# Design review: a minibinder for Mobiluncus phosphopantothenoylcysteine decarboxylase/phosphopantothenate--cysteine ligase

Target sequence (possibly one domain of the enzyme): MTVNHNAALHTVVLGVGASVSAYKAVEVLRLLTKLGIDVWVCPTPDSLRFVGAATWESLSGHPVHVDTFDNAAAISHVEIANRAEAFIVVAASADLIARFRLGLGDVFLTLAALTVDCPCFIAPAMHPTMWDNSATQDNVSILRERGWHFIGPVSGRLADGTTGIGRLSEPEIIVSTVQSALDWQPQGA

Starting binder: MTEIEELKRAFSGDPDQISLFEEFLKKNKEKYEELYTYESDEDDPELDELFDKFLEEFFEFVFEKRQ

Backbone model:
Amino acid sequence: MTVNHNAALHTVVLGVGASVSAYKAVEVLRLLTKLGIDVWVCPTPDSLRFVGAATWESLSGHPVHVDTFDNAAAISHVEIANRAEAFIVVAASADLIARFRLGLGDVFLTLAALTVDCPCFIAPAMHPTMWDNSATQDNVSILRERGWHFIGPVSGRLADGTTGIGRLSEPEIIVSTVQSALDWQPQGA
Amino acid sequence: MTEIEELKRAFSGDPDQISLFEEFLKKNKEKYEELYTYESDEDDPELDELFDKFLEEFFEFVFEKRQ
Repeated sequence: MTVNHNAALHTVVLGVGASVSAYKAVEVLRLLTKLGIDVWVCPTPDSLRFVGAATWESLSGHPVHVDTFDNAAAISHVEIANRAEAFIVVAASADLIARFRLGLGDVFLTLAALTVDCPCFIAPAMHPTMWDNSATQDNVSILRERGWHFIGPVSGRLADGTTGIGRLSEPEIIVSTVQSALDWQPQGA
Repeated sequence: MTEIEELKRAFSGDPDQISLFEEFLKKNKEKYEELYTYESDEDDPELDELFDKFLEEFFEFVFEKRQ
């Protein structure tokens, strides 16, 4: 009998931040699903302007959890947080990073972050000026001290030939970093 | 895979979004012509900036349509 989503090897929360690069989280979801991982997608409300809920629901096979009042009858953030073996946030904006650092719980994703007892991974995406801002760097430093794993961001080139750090890491790097850190076995091992 | 092809793949699960994407491409074909062959693994600062501008304009187009 092959593994199905109710008997998946691992369960993860995939958070999606409000960045133009949010579409790359679709490939992260596809890669995780190919590994037999059961993925619950939690896009922030603002991220839906970049990738709509229909895409996430179609690819994950689960309802999307956005606002604390949407889907309140389906499954709670506590239930998802108790199942999660990794909490992975892709395309995290400076605002979302600040919200995680402050411990805000004003949307489903930030509530889930306050509830999970699993390793947390965050792949930021923002303009280099925002990444370089001391407020952002303070928030990143504090989250790292709390044990959060940062994946990137990486350098990107601007039209004037200068480089700036703020580009989202490639989906394959995000997934392989999580697998390596958690020592997850190949499916069927 | 080109950056444009990667976006089409990302939107493929949402018929409304892929339809809007194709409409946007048709309306702006000449403006973004150079992006149609820009591979996602290339590193060209001028095309990266053009692609960022393309993305910003596309998402503004989508927001206007969905209000």

All structures and binding effects described here were computed from models of the complex, not measured.

## 1. Arg9→Glu/Phe63→Tyr

This pair scored far above the starting binder and became the template. The start had no reliable docking position, whereas now Tyr63, in helix 3, rested on target Arg49 and Phe50, and Glu9, in helix 1, grazed target Arg30. Removing a positive charge near Arg30 may have helped, but neither change was tested alone.

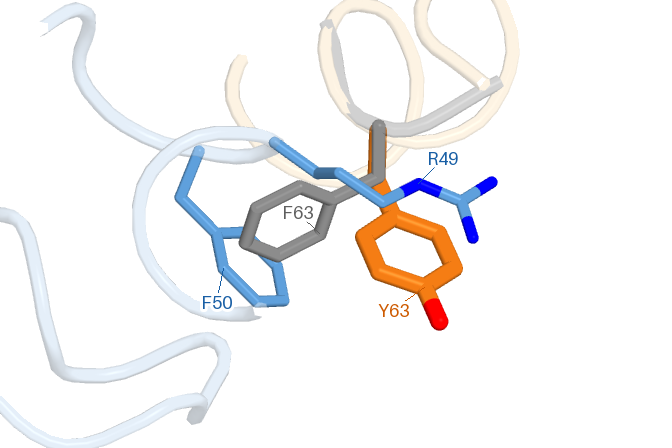
Phe63→Tyr by target Arg49 and Phe50, with the old binder laid onto the new pose (old side chain gray, new orange, target blue). In every panel, a dashed line is a polar contact in that particular model; the discussion ignores those that don't recur across predictions.

## 2. Phe59→Met

Methionine was predicted to be strongly beneficial and was carried forward. It kept phenylalanine's contacts with target Tyr23, Phe50 and Val51 and also reached Val20, suggesting that a flexible nonpolar chain fitted this hydrophobic patch better than a rigid ring. Elsewhere, binder Glu49 gained a salt bridge to target Arg167, Asp52 a hydrogen bond to target Tyr23, and Gln17 contact with target Val51.

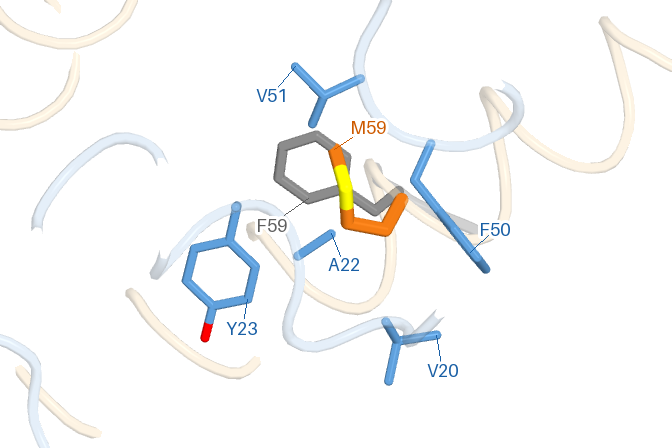
Phe59→Met among target Val20, Tyr23, Phe50 and Val51.

## 3. Glu6→Trp/Tyr63→Trp

The two tryptophans scored below the template and were dropped. Trp6 traded a salt bridge with target Arg30 for packing against Val26, Glu27 and Arg30. Trp63 still lay on target Arg49 and Phe50, but its hydrogen bond to Arg49 came from the backbone, where tyrosine had used its side chain. Binder Gln17 left target Val51. The cost could not be assigned to either change.

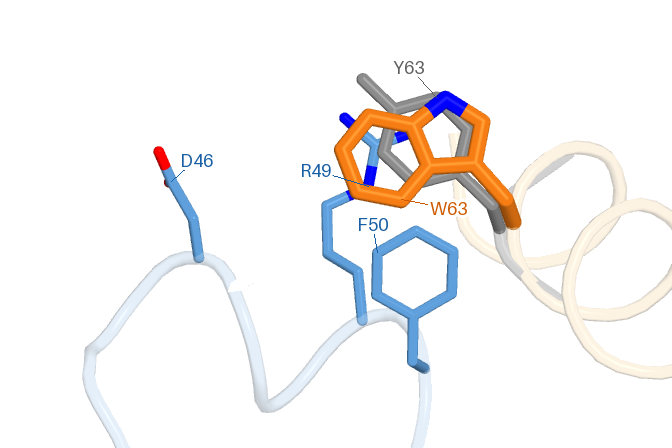
Tyr63→Trp beside target Asp46, Arg49 and Phe50.

## 4. Gln17→Asn/Glu49→Asp/Tyr63→Lys

These changes were predicted to be severely deleterious, and the binder no longer docked reliably. Gln17, in helix 2, had hydrogen-bonded to the backbone of target Phe50 and Gly52, and Glu49 had paired with target Arg157 and Arg167. Both were shortened, while Lys63 brought a positive charge to a position facing target Arg49. Any of these could have contributed.

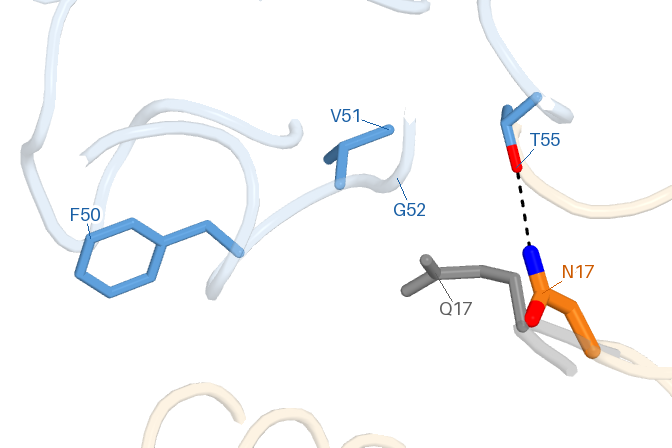
Gln17→Asn near target Phe50, Val51, Gly52 and Thr55.

## 5. Phe11→Tyr/Asp52→Tyr/Glu60→Phe

This variant also fell far below the template, with no dependable pose. Phe11 had leaned on target Thr55, and Glu60 had only brushed target Val20 and Ala159. Asp52 had formed salt bridges with target Lys24 and Arg167 and hydrogen bonds with Tyr23, so a bulky ring may have crowded that polar site.

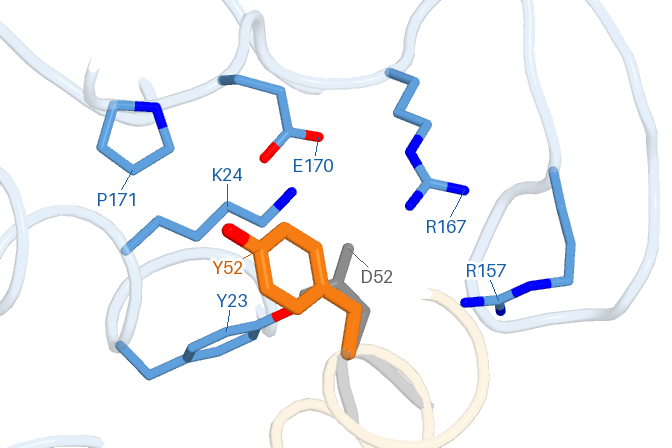
Asp52→Tyr near target Tyr23, Lys24, Arg167 and Glu170, with the variant laid onto the earlier pose.

## 6. Glu6→Tyr/Leu7→Trp/Leu55→Met

The combination scored above the template and replaced it. Leu7 had made no lasting contact, but Trp7 packed against target Tyr23, Val26 and Glu27. Tyr6 gave up the salt bridge to target Arg30, instead lying against Glu27 and Arg30 and hydrogen-bonding to the latter through its backbone. Met55, like leucine, sat on target Tyr23. Wider coverage of this target helix plausibly explained the gain, though no change was isolated.

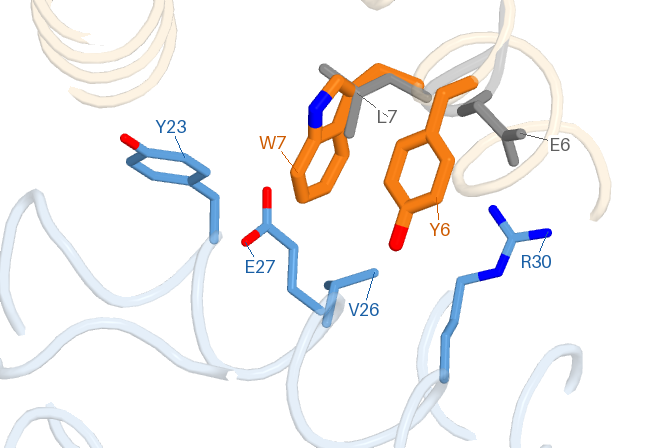
Glu6→Tyr/Leu7→Trp against target Tyr23, Val26, Glu27 and Arg30.

## 7. Asp14→Asn/Glu56→Asp/Arg66→Gln

Together these were predicted to be strongly deleterious. Asp14, in a binder loop, had packed on target Ala54 and Thr55 and hydrogen-bonded to the threonine's side chain and backbone; Asn14 only skimmed Gly52 and Ala54. The shorter Asp56 contacted target Tyr23, abandoning Val20, Ala159 and the Arg157 salt bridge. Gln66 stayed on target Arg49. Binder Glu9 and Glu49 each lost a salt bridge too, so the disruption was widespread.

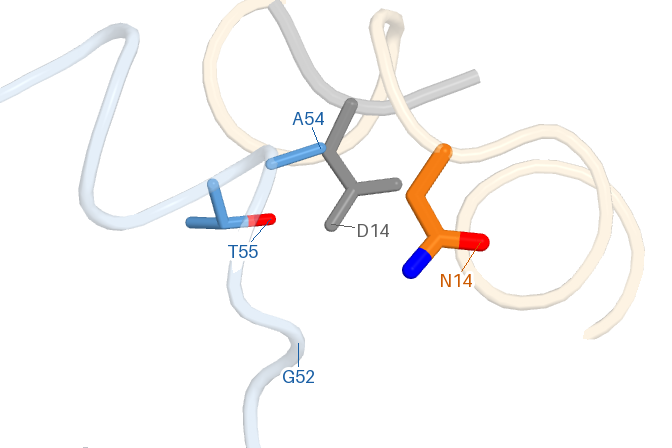
Asp14→Asn beside target Gly52, Ala54 and Thr55.

## 8. Tyr63→Glu

Glutamate was predicted to be neutral, and Tyr63 was retained. Glu63 lost tyrosine's side-chain hydrogen bond to target Arg49 but kept the bond between their backbones and the packing on Arg49 and Phe50. Neither the ring nor its hydroxyl therefore seemed essential in this template.

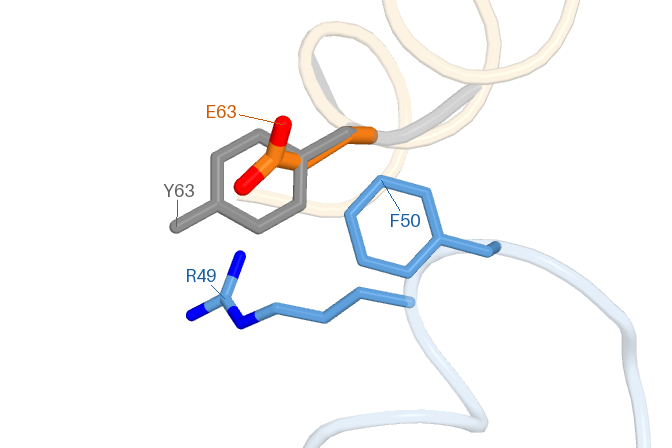
Tyr63→Glu against target Arg49 and Phe50.

## 9. Glu49→Tyr/Met59→Tyr/Val62→Ser

The variant scored far below the template. Tyr49 could not replace the salt bridges to target Arg157 and Arg167. Tyr59 hydrogen-bonded to the backbone of target Phe50 but lost Val20 and Val51, and the small, polar Ser62 gave up valine's packing on Phe50. Both charge pairing and hydrophobic contact had diminished, which probably outweighed the new bond.

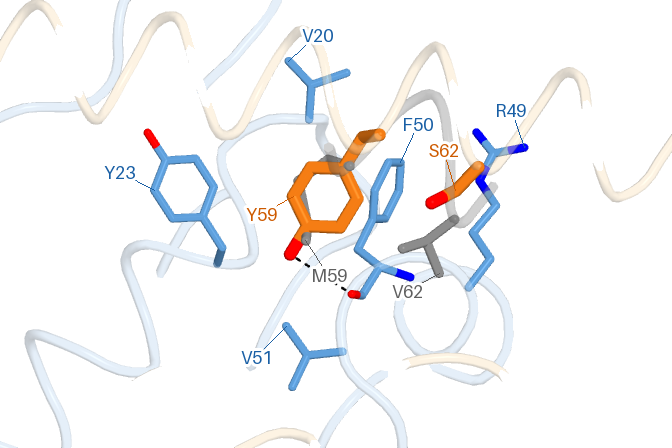
Met59→Tyr/Val62→Ser near target Val20, Tyr23, Phe50 and Val51.

## 10. Gly13→Phe/Glu49→Arg/Arg66→Gly

A large deleterious effect was predicted for this step. Phe13 packed on target Ser58, which glycine had hardly reached. However, binder Arg49 lost both salt bridges and was presumably repelled by target Arg157 and Arg167. Gly66 lost the contact with target Arg49 and the hydrogen bond to the Leu48 backbone, and may also have loosened the end of helix 3.

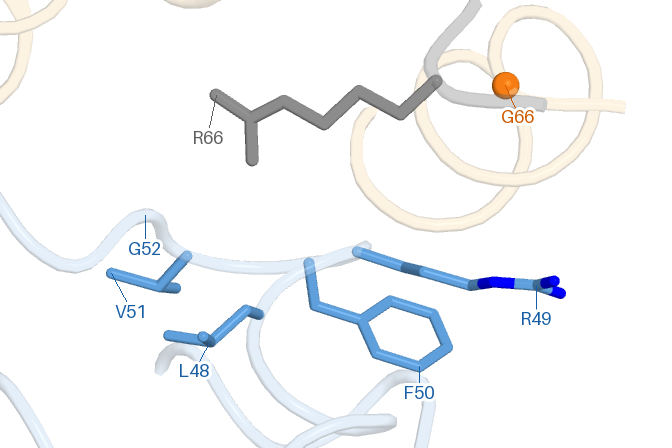
Arg66→Gly near target Leu48, Arg49 and Phe50.

## 11. Glu60→Phe

This change scored level with the template and was not adopted. Phe60 added target Ala159 to the existing Val20 contact, while binder Glu56 lost Val20, so the packing may simply have been redistributed. Its tolerance here suggested that the changes at 11 or 52 caused the drop in step 5, although the template differed.

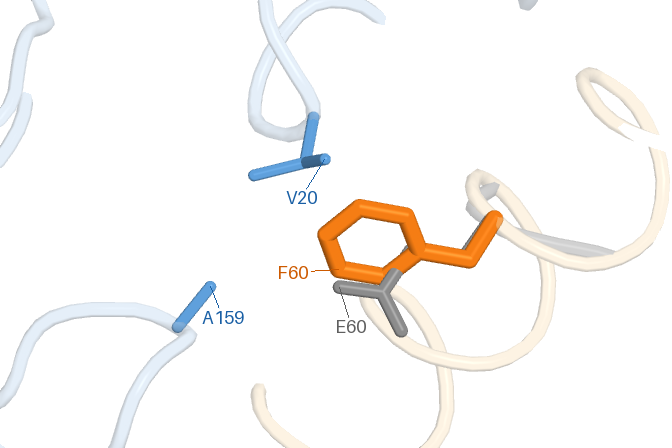
Glu60→Phe beside target Val20 and Ala159.

## 12. Asp14→Asn/Glu56→Tyr/Met59→Ile

These three changes landed far below the template. Asn14 remained on target Ala54 and Thr55 but lost the hydrogen bond to the threonine's backbone. Tyr56 kept the packing on target Val20 and Ala159 without the Arg157 salt bridge. Ile59 reached only target Tyr23 and Phe50, perhaps because it is shorter than methionine and branched. Binder Val62 also lost target Phe50.

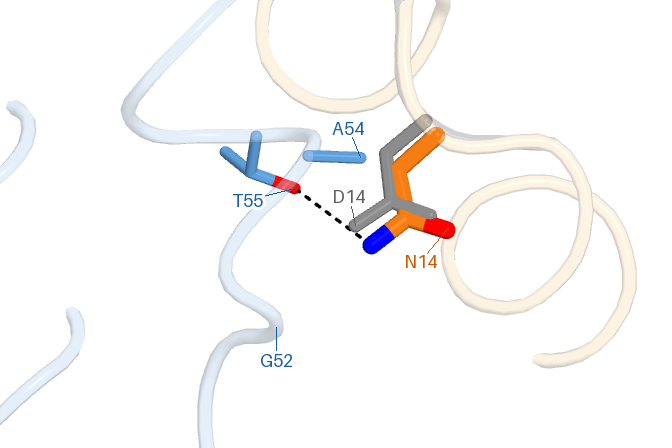
Asp14→Asn next to target Gly52, Ala54 and Thr55.

## 13. Arg66→His

Histidine was predicted to be neutral, so Arg66 stayed. His66 hydrogen-bonded to the backbone of target Arg49 in place of Leu48, and neither it nor binder Gln67 packed on Arg49 any longer. That packing near the binder's C-terminus evidently mattered little.

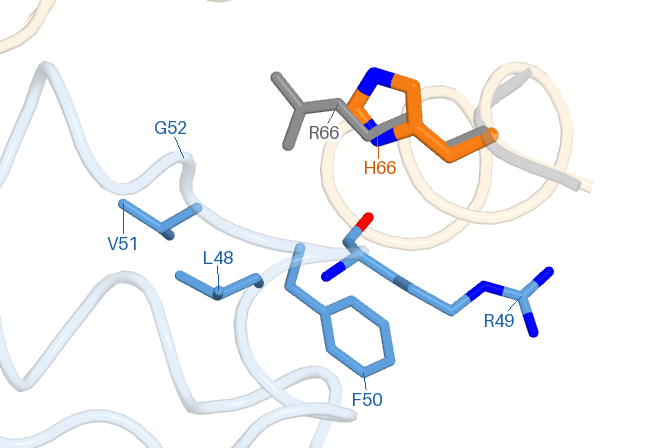
Arg66→His near target Leu48, Arg49 and Phe50.

## 14. Asp52→Asn

The amide scored about the same as the template, which kept Asp52. Asn52 exchanged salt bridges with target Lys24 and Arg167 for a hydrogen bond to Tyr23. It also removed a negative charge close to target Glu170, so lost attraction and relieved repulsion may have balanced.

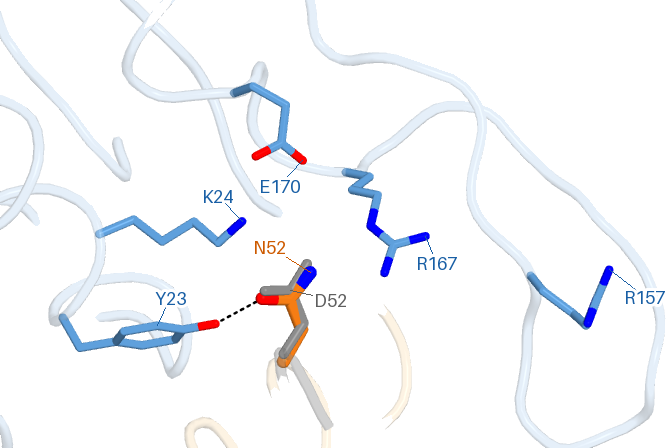
Asp52→Asn among target Tyr23, Lys24, Arg167 and Glu170.

## 15. Phe11→Leu/Met59→Gln

The pair was predicted to be highly deleterious. Leu11 scarcely reached target Thr55, on which phenylalanine had packed. Gln59 kept target Val20, Tyr23 and Phe50 but lost Val51, and its polar amide probably suited this hydrophobic patch poorly despite a length similar to methionine's. Helix 1 suffered as well: Tyr6 and Trp7 left target Glu27, and Glu9 lost target Arg30.

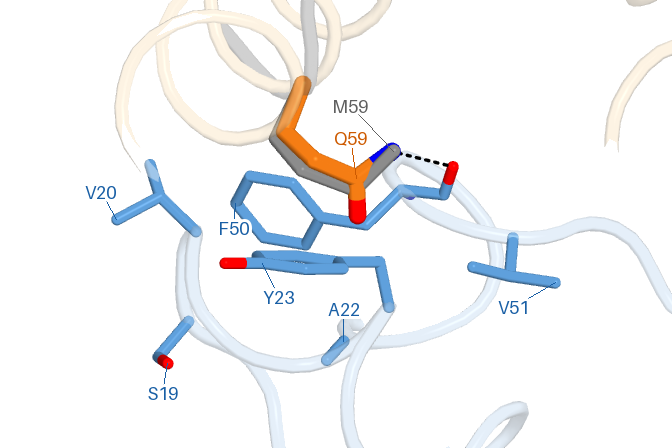
Met59→Gln among target Val20, Tyr23, Phe50 and Val51.

## 16. Glu9→Ala/Asp52→Asn/Met55→Val

This combination scored far below the template. Ala9 lost the salt bridge to target Arg30, Asn52 made only glancing contacts, and Val55 still packed on target Tyr23. Since Asn52 alone had been neutral, the cost probably came from the missing charge at 9, the branched, helix-disfavoring valine at 55, or the changes acting together.

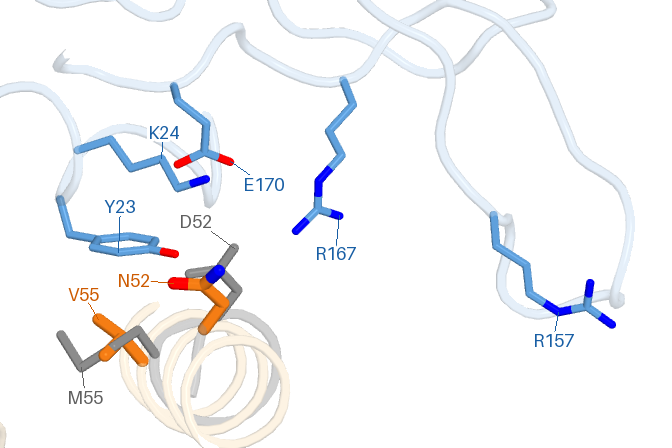
Asp52→Asn/Met55→Val near target Tyr23, Lys24 and Arg167.

## 17. Gln17→Asn/Glu49→Asp

The two shorter side chains were predicted to be deleterious, and the template stood. Asn17 lost the hydrogen bonds to the backbone of target Phe50 and Gly52, whereas Asp49 kept both salt bridges, pointing to position 17 as the likelier cause. Binder Tyr63 also lost its backbone-to-backbone bond with target Arg49. The drop was milder than in step 4, hinting that Lys63 had added harm there, though on an earlier template.

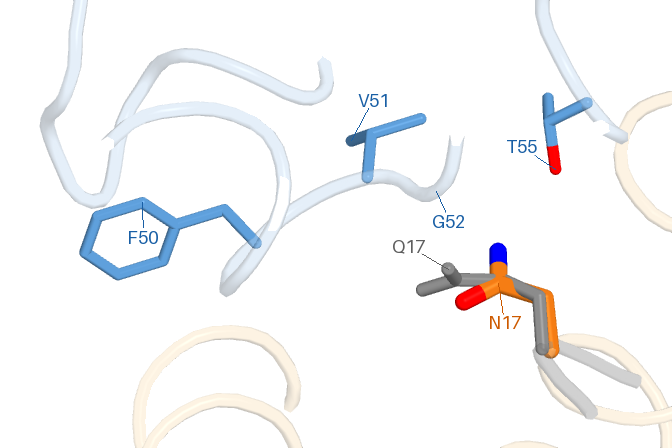
Gln17→Asn beside target Phe50, Gly52 and Thr55.

## The best design and what the target wants

The best design came from step 6 and carried Glu6→Tyr/Leu7→Trp/Arg9→Glu/Leu55→Met/Phe59→Met/Phe63→Tyr. It scored far above the start, with a confidently predicted interface.

Final binder: MTEIEYWKEAFSGDPDQISLFEEFLKKNKEKYEELYTYESDEDDPELDELFDKFMEEFMEFVYEKRQ

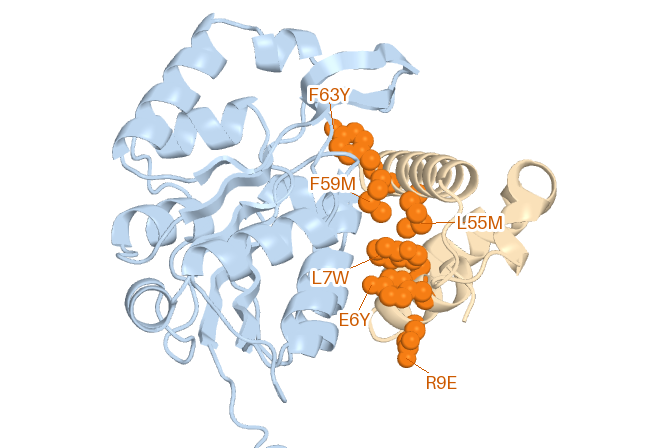
The whole final complex, with the target pale blue, the binder pale orange and side chains that differ from the start as orange spheres.

The predictions most clearly favored methionine at binder position 59, a flexible nonpolar chain spanning target Val20, Tyr23, Phe50 and Val51. Phenylalanine did much worse, as did variants containing tyrosine, isoleucine or glutamine there. Around it, the favored arrangement had nonpolar Met55 and Val62 on target Tyr23 and Phe50, aromatic Tyr6 and Trp7 along the target helix from Tyr23 to Arg30, and Phe11 on target Thr55.

The models also favored acidic binder residues opposite the target's arginines: Glu9 at Arg30, Glu49 at Arg157 and Arg167, and Glu56 at Arg157. Binder Asp14 and Gln17 supplied hydrogen bonds to the target backbone that asparagine did not reproduce. Support for all these surrounding positions came from combined changes and was less certain.

Binder positions 52, 60, 63 and 66 each tolerated a single change (Asn, Phe, Glu and His, respectively) without predicted gain. The predictions argued against positive charge at 49 or 63, a bulky ring at 52, and shortening the side chains at 17 or 56, although each was tried only alongside other changes.